The starting design was an antibody Fv modelled against a DUF7793 domain-containing protein from Flavobacteriales.

Target sequence: MQKNAYLENDFCEYWIDEYGVVHEIFKSTFRHLDLPVAKQIVADRLKVSAGVARPLYVELGKATKMDRAANRYLSTGPAMECLTATGILVRDQIEKLGANLYTGFFQPSVPTKFFTDKEKAMTWLRNYTQDALN

Starting design: VH: QVQLLQSGAELVRPGSSVKISCKASGYTFTGHRMHWVKQRPGQGLEWIGQINPKSGKTHYNGNFRDKATLTADKSSSTAYMHLSSLTSEDSAVYFCARFNNSYNAFDYWGQGTLVTVSA VL: DIQMTQSPASLSVSVGETVTITCRASENINYSLIWYQQKQGKSPQLLVYAASRLEDGVPSRFSGSGSGTQYSLKINSLQSEDFGSYYCQHNNFRTTTFGAGTKLEIK

The two are predicted to dock like this:
């Protein structure tokens, strides 16, 4: 898979694949998503998207904690700009992150789904590329 | 190697029509929209329209809606532009260009097809 | 529709000089701005996408910048192969708009 528009910060790698899906892949050392991290993740995703609304594919890796303020930030306002859908790859740790995301604090304005299979996530996200929608 | 190979130059009379081809190779034809661009001698680039070769859906510059018709043949990986009711204003080089979804830009262009409309 | 105003229309410069070409959009285009180079008698070639990202194989003396409605292409230490025409472009997936172009000529 080609990695176009590559960007990296202390927490994530980003690129746009050949279908126009943005990949946001958390580094294996990442553990804790607090508000400063959430703000930087959104800012860098928006820089990668460069004014084009795109589907987002996320791998959280080994993250085990998300603060309430970070979760709220990621669910509102600027964090939803330039998105058409979000697909989140989760492993056998759905219960930990799912509880934080489904306790009533996560209300995304775009279609958002959790997957345990990357290929299924990518198939679903390709329905939300600009090419697919227009 | 991505390549867009266009049909050869055309010399035609006013009032006639012409059909230009753009044969794609080196990539999945249905995975990328094809755009068409006009350039009159010594002039800039003017967008004509685009086609999604998977669906056949088109979008046109309003100035070309009654002039150009875009089609695509999946089986031959070829895009076509038909120009009708030709006048001297249609004398130009015409390019096809591939749309890249990740760049949001035209990453490969055909070599151009010269159309000369002469009485 | 978005209008793209490109300036200057032409520029006469010497090898080794630094050149800046500008493109102004009629509304905020959020970095969705592309630059092409066209050498005389040839097809256009992609130089810059997403306002500032160089296509593979484009020399580092080229750089794109800008935000909102104002964007620029800069060529440092101009080389003889850089002469030709330059076009900015904006795409919204359905339609596209080119700037009028800038002809870069040898002085």
């Amino acid at each position: 898979m080609q990695k176009n528009a590559y960007l990296e910060n202390d927490f994530c790698e980003y690129w746009i694949d050949e279908y126009g899906v943005v990949h946001e892949i958390f580094k294996s050392t990442f553990r804790h998503l607090d508000l400063p991290v959430a703000k930087q993740i959104v800012a860098d995703r928006l820089k990668v998207s460069a004014g084009v609304a795109r589907p987002l594919y996320v791998e959280l890796g080994k993250a085990t904690k998300m603060d309430r303020a970070a979760n709220r930030y990621l669910s509102t306002g600027p964090a939803m700009e330039c998105l058409t859908a979000t697909g989140i790859l989760v492993r056998d740790q759905i219960e930990k992150l799912g509880a934080n995301l489904y306790t009533g604090f996560f209300q995304p304005s775009v279609p958002t789904k959790f997957f345990t299979d990357k290929e299924k996530a990518m198939t679903w996200l390709r329905n939300y590329t600009q090419d697919a929608l227009n | 190697q991505v390549q867009l190979l266009q049909s050869g130059a055309e010399l035609v009379r006013p009032g006639s029509s012409v059909k230009i081809s753009c044969k794609a190779s080196g990539y999945t034809f249905t995975g990328h929209r094809m755009h068409w661009v006009k350039q009159r001698p010594g002039q800039g680039l003017e967008w004509i329209g685009q086609i999604n070769p998977k669906s056949g859906k088109t979008h046109y510059n309003g100035n070309f809606r009654d002039k150009a018709t875009l089609t695509a043949d999946k089986s031959s990986s070829t895009a076509y532009m038909h120009l009708s009711s030709l006048t001297s204003e249609d004398s130009a080089v015409y390019f096809c260009a591939r749309f890249n979804n990740s760049y949001n830009a035209f990453d490969y262009w055909g070599q151009g097809t010269l159309v000369t409309v002469s009485a | 529709d978005i209008q793209m105003t490109q300036s200057p229309a032409s520029l006469s410069v010497s090898v080794g000089e630094t050149v800046t070409i500008t493109c102004r959009a009629s509304e905020n285009i959020n970095y969705s701005l592309i630059w092409y180079q066209q050498k005389q008698g040839k097809s256009p070639q992609l130089l810059v996408y997403a306002a500032s990202r160089l296509e593979d194989g484009v020399p580092s003396r080229f750089s794109g910048s800008g935000s909102g409605t104002q964007y620029s292409l800069k060529i440092n230490s101009l080389q003889s192969e850089d002469f030709g025409s330059y076009y900015c472009q904006h795409n919204n997936f359905r339609t596209t708009t080119f700037g009028a172009g800038t002809k870069l000529e040898i002085k």

All structures and outcomes were computed, and none was checked by experiment. Binder residues are marked HC (heavy chain) or LC (light chain) and numbered sequentially along each chain.

CDR-H3 lay at the centre of the interface, where HC Ser102 sat against target Asn4 and Ile16, and the backbones of HC Asn101 and Ser102 hydrogen-bonded to target Arg54. HC Arg33 formed a salt bridge with target Asp131, while HC Lys57, LC Phe93 and LC Arg94 also engaged the target's C-terminal end. CDR-L1 rested on the target loop carrying Ala50 and Gly51.

The first step, LC Asn30Lys with LC Tyr31Ile, was expected to strengthen the complex. The lysine kept the backbone hydrogen bond to target Gly51 and added packing there, while isoleucine took over the tyrosine's contact with target Ala50. HC Ser102 also gained a hydrogen bond to the backbone of target Asp17. This step could not separate the two swaps, and both entered the working design.

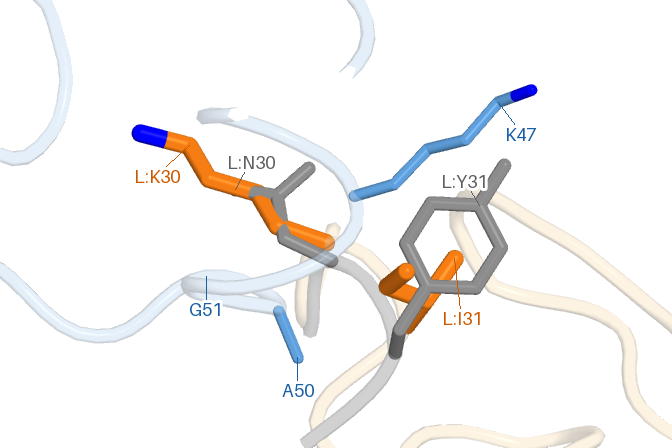
LC Asn30Lys and Tyr31Ile beside target Lys47, Ala50 and Gly51, with old side chains gray, new ones orange and target residues blue. Each close-up shows one of several predicted models, with close polar atoms joined by dashes; the text follows the consensus of the predictions, so the two can differ.

Introducing HC Ser102Asn gave looser predicted binding. The serine had hydrogen-bonded to the backbones of target Ile16 and Asp17 and, through its own backbone, to target Arg54. Asparagine lost these bonds, though it still reached target Asn4 and Ile16, and the binder shifted on the target. The longer amide probably fitted poorly where a small hydroxyl had sat, and serine was retained.

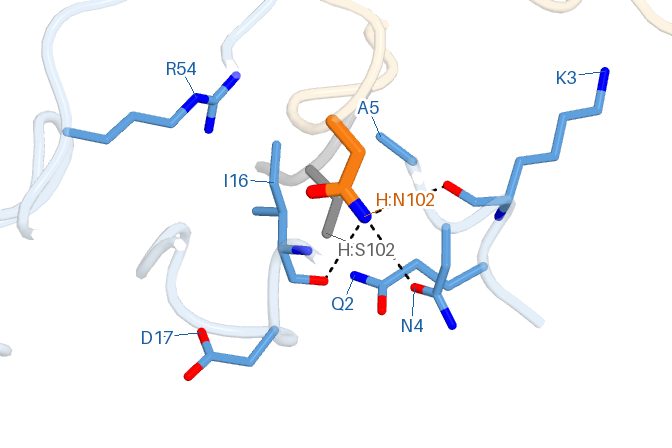
HC Ser102Asn among target Asn4, Ile16, Asp17 and Arg54.

The variant carrying HC Asn52Phe and HC His59Met had a predicted affinity similar to that of the working design. In CDR-H2, phenylalanine lay against target Asp131, which asparagine had only grazed, while methionine gave up the histidine's faint contact with target Asn134. HC Arg33 also lost its bond to the backbone of that residue. A nonpolar ring may have had little to offer a carboxylate, and neither swap was kept.

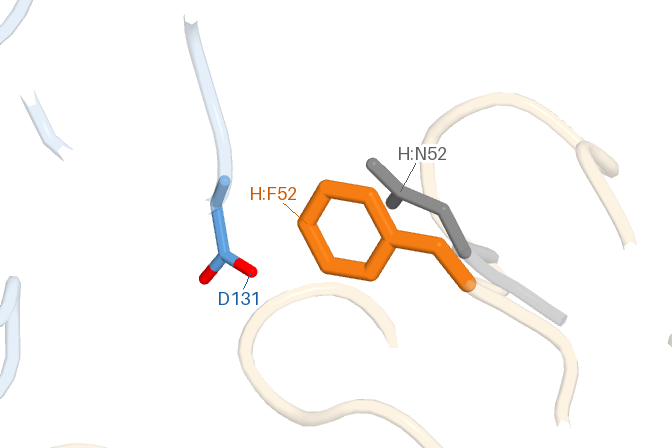
HC Asn52Phe next to target Asp131.

Following HC Lys57Ile and HC Asn101Gly, the modelled complex was less stable. Isoleucine lost the lysine's packing and hydrogen bond with target Asn134. Glycine preserved the main-chain bond to target Arg54 but had no side chain to reach the backbone of target Glu18. Either loss could have mattered, and the pair was discarded.

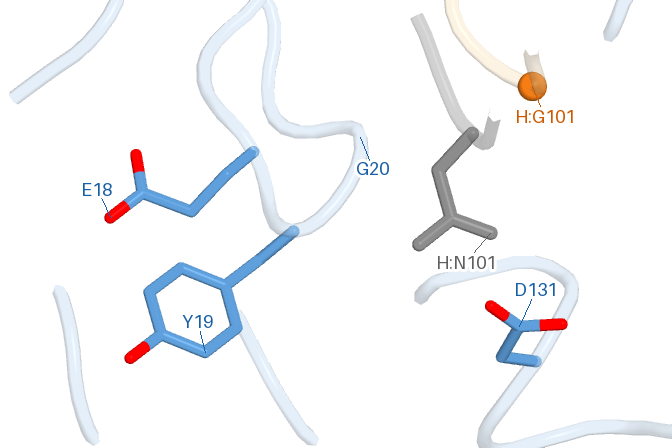
HC Asn101Gly near target Glu18, Tyr19 and Gly20.

When introduced together, HC Arg33Thr and HC Tyr103Phe impaired predicted binding. The short, neutral threonine in CDR-H1 lost the salt bridge to target Asp131 and the bonds to the backbones of target Asp131 and Asn134. Phenylalanine stayed against target Asn4 but no longer hydrogen-bonded to it. The missing charge pair was a plausible cause, although it was not tested alone, and both swaps were dropped.

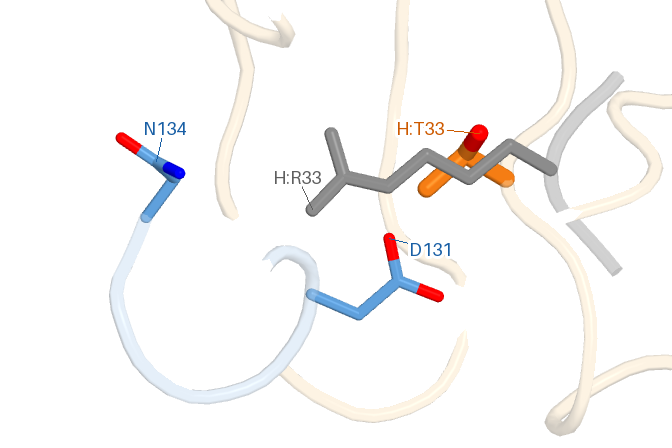
HC Arg33Thr with target Asp131 and Asn134.

HC Asn101Tyr with HC Tyr103Gly was expected to weaken the complex. The new tyrosine exchanged the bond to target Glu18 for packing and a hydrogen bond at target Asp131, while glycine let go of target Asn4. Between them, HC Ser102 lost its packing on target Asn4 and its bond to target Asp17. The new contacts apparently did not offset a less settled loop, and the working design stood.

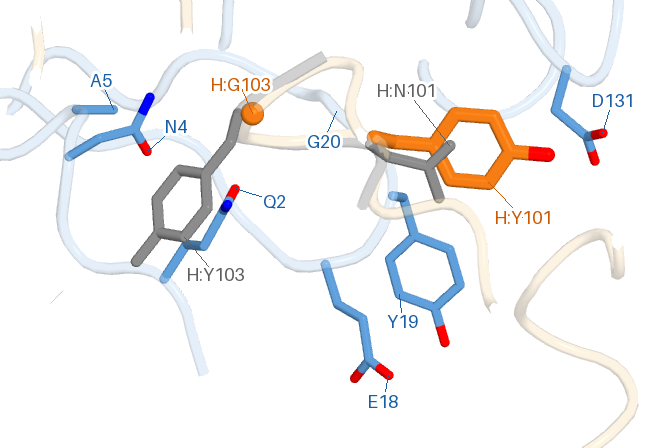
HC Asn101Tyr and Tyr103Gly with target Asn4, Glu18 and Asp131.

Introducing HC Ser102Asp gave far looser predicted binding. Aspartate held on to target Asn4, Ile16 and Arg54 but lost the serine's bonds to the backbones of target Ile16 and Asp17. Unlike a hydroxyl, a carboxylate cannot donate a hydrogen bond, and it is costly to bury near acidic residues. Taken with the asparagine result, this suggested that extra size was unwelcome here and negative charge more so. Serine again stayed.

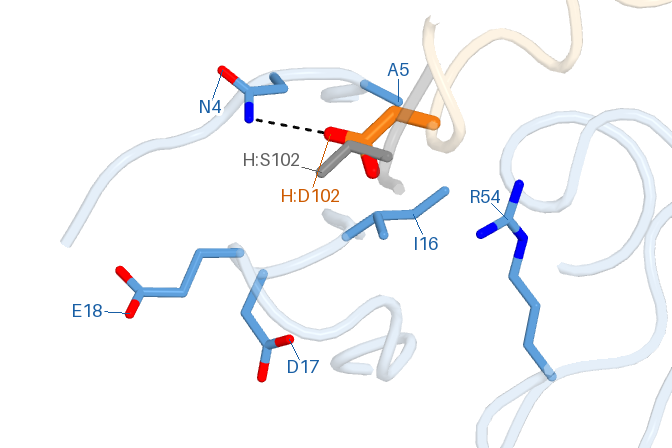
HC Ser102Asp among target Asn4, Ile16, Asp17, Glu18 and Arg54.

The variant combining HC Asn101Asp and HC Tyr103Ser had lower predicted affinity than the working design. Aspartate gained a salt bridge to target Arg54 but lost the bond to the backbone of target Glu18, while serine left target Asn4 and merely brushed target Ala50. The acidic target residues nearby may have offset the new charge pair. Neither swap was carried forward.

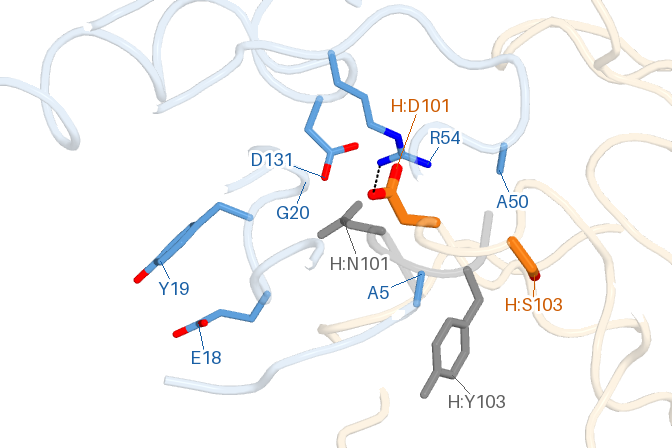
HC Asn101Asp and Tyr103Ser with target Glu18, Ala50 and Arg54.

After HC Asn101Glu and LC Arg53Leu, the complex was computed to be less stable. Glutamate lost the bond to target Glu18 without forming a salt bridge. In CDR-L2, leucine leaned on target Lys47 but could not reproduce the arginine's hydrogen bonds to the backbones of target Ala5 and Tyr6. Both swaps removed side-chain donors, which may explain the result, and both were set aside.

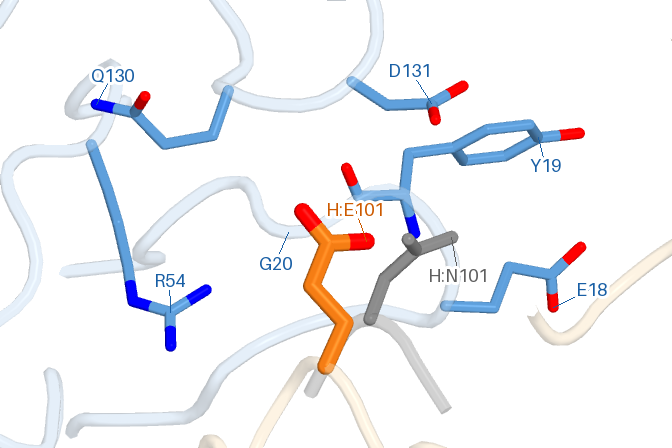
HC Asn101Glu near target Glu18, Gly20 and Arg54.

On its own, HC Tyr103Glu had little effect on predicted binding. Glutamate scarcely reached target Asn4, where tyrosine had both packed and hydrogen-bonded, and HC Ser102 lost its bond to target Asp17. These contacts therefore seemed dispensable, hinting that the partner swaps mattered in the earlier pairs involving HC Tyr103. The working design kept its tyrosine.

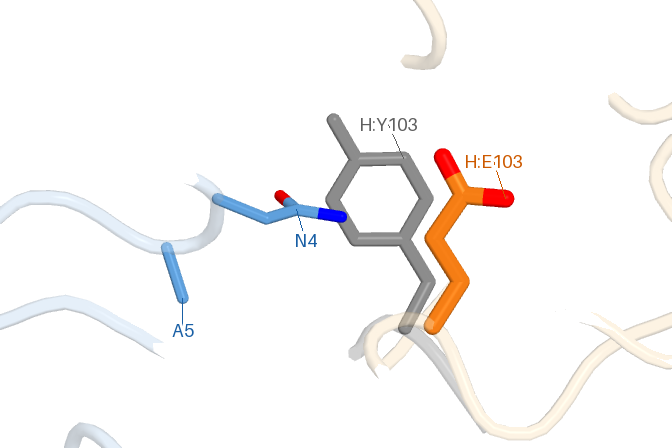
HC Tyr103Glu beside target Asn4 and Ala5.

HC Asn101Ile with LC Ser32Ala was expected to strengthen the complex. Isoleucine gave up the bond to target Glu18, kept the main-chain bond to target Arg54 and packed against target Gly20. Alanine settled on target Gly51, whereas serine had only skimmed target Ala50 and Val52. LC Ile31 and Arg53 also gained contact with target Lys47, although the bonds from HC Arg33 to target Asn134 and from LC Lys30 to target Gly51 disappeared. Glycines leave backbone surface exposed, which nonpolar side chains may have covered well. Both swaps joined the working design, their separate contributions unknown.

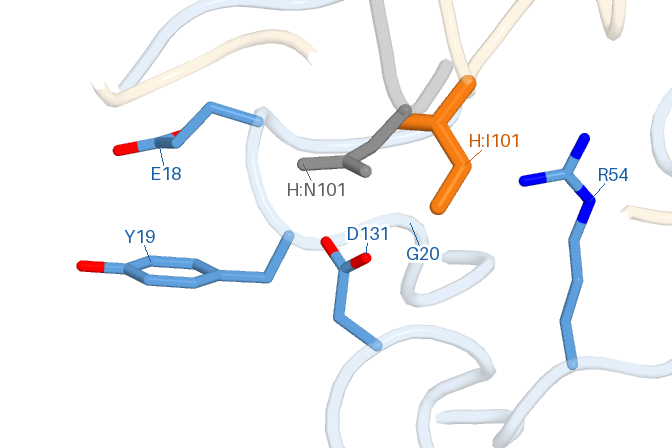
HC Asn101Ile with target Glu18, Tyr19, Gly20 and Arg54.

Introducing LC Ile31Tyr and LC Thr95Ser gave looser predicted binding. Isoleucine had rested on target Lys47 and Ala50, whereas tyrosine lay on target Leu46 and Lys47. The recently gained packing on target Gly20 and Gly51 was lost. Neither residue at LC position 95 made lasting contact with the target, though an indirect effect remained possible. The pair was not adopted.

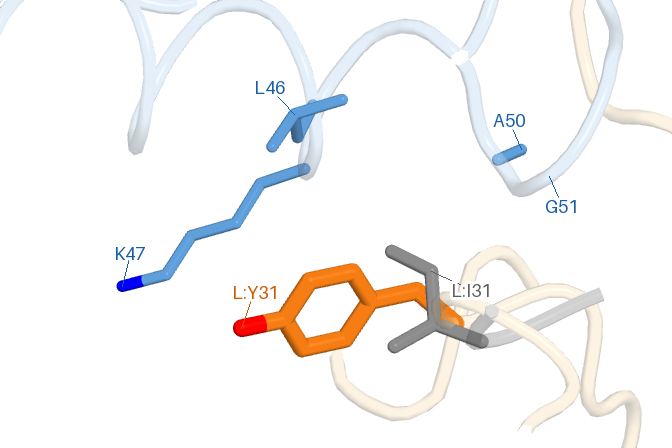
LC Ile31Tyr beside target Leu46, Lys47, Ala50 and Gly51.

The variant with LC Ile31Tyr alone also had lower predicted affinity. The ring again traded target Ala50 for Leu46, and LC Arg53 lost its packing on target Lys47, although LC Lys30 regained its backbone bond to target Gly51. Restoring tyrosine was thus enough to set the design back, perhaps because the compact isoleucine fitted better at the end of this target helix. Isoleucine remained.

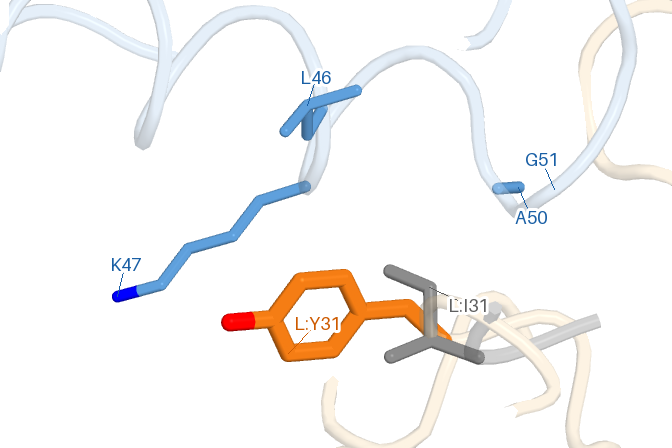
The single swap LC Ile31Tyr with target Leu46, Lys47, Ala50 and Gly51.

Following LC Phe93Thr, the modelled complex was more stable. In CDR-L3, phenylalanine had lain across target Gln130, Asp131 and Asn134. Threonine stayed against target Gln130 and Asn134 and added a hydrogen bond to the former, while HC His32 gained one to target Gln2. A small hydroxyl-bearing side chain probably suited this polar patch better than a ring, and the swap was kept.

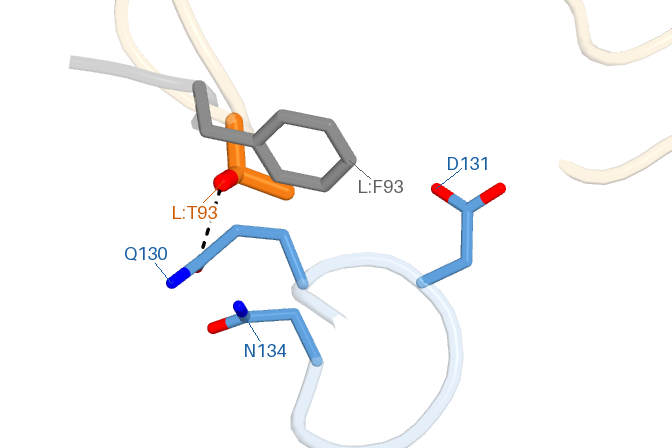
LC Phe93Thr with target Gln130, Asp131 and Asn134.

The best design therefore carried HC Asn101Ile together with LC Asn30Lys, Tyr31Ile, Ser32Ala and Phe93Thr. It was predicted to bind far better than the starting design, and its interface was modelled with confidence.

Final design: VH: QVQLLQSGAELVRPGSSVKISCKASGYTFTGHRMHWVKQRPGQGLEWIGQINPKSGKTHYNGNFRDKATLTADKSSSTAYMHLSSLTSEDSAVYFCARFNISYNAFDYWGQGTLVTVSA VL: DIQMTQSPASLSVSVGETVTITCRASENIKIALIWYQQKQGKSPQLLVYAASRLEDGVPSRFSGSGSGTQYSLKINSLQSEDFGSYYCQHNNTRTTTFGAGTKLEIK

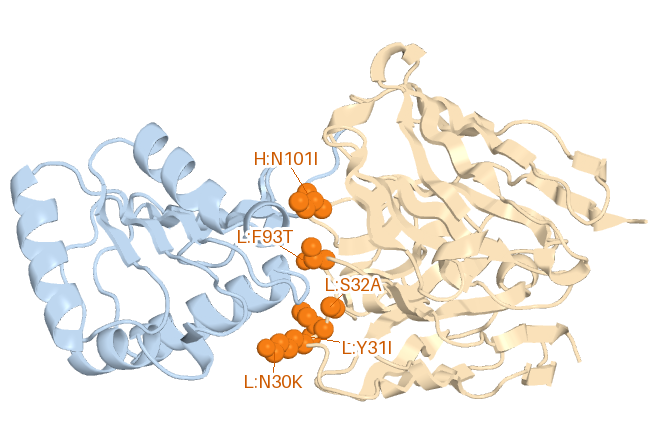
The whole final complex, with the target pale blue, the binder pale orange and side chains that differ from the start as orange spheres.

Overall, the predictions favored a CDR-H3 whose backbone bonded to target Arg54, with a small, neutral serine at HC 102. Around it they favored compact nonpolar side chains: isoleucine at LC 31 against target Lys47 and Ala50 and, as a pair, isoleucine at HC 101 and alanine at LC 32 over target Gly20 and Gly51. The target's polar C-terminal end was better matched by threonine at LC 93. Paired swaps suggested, less firmly, keeping the basic hydrogen-bond donors HC Arg33, HC Lys57 and LC Arg53, whereas HC 103 tolerated glutamate. The predictions disfavored asparagine and especially aspartate at HC 102, as well as the aromatic rings tried at LC 31 and LC 93 and every combination that placed glycine, tyrosine or an acidic residue at HC 101.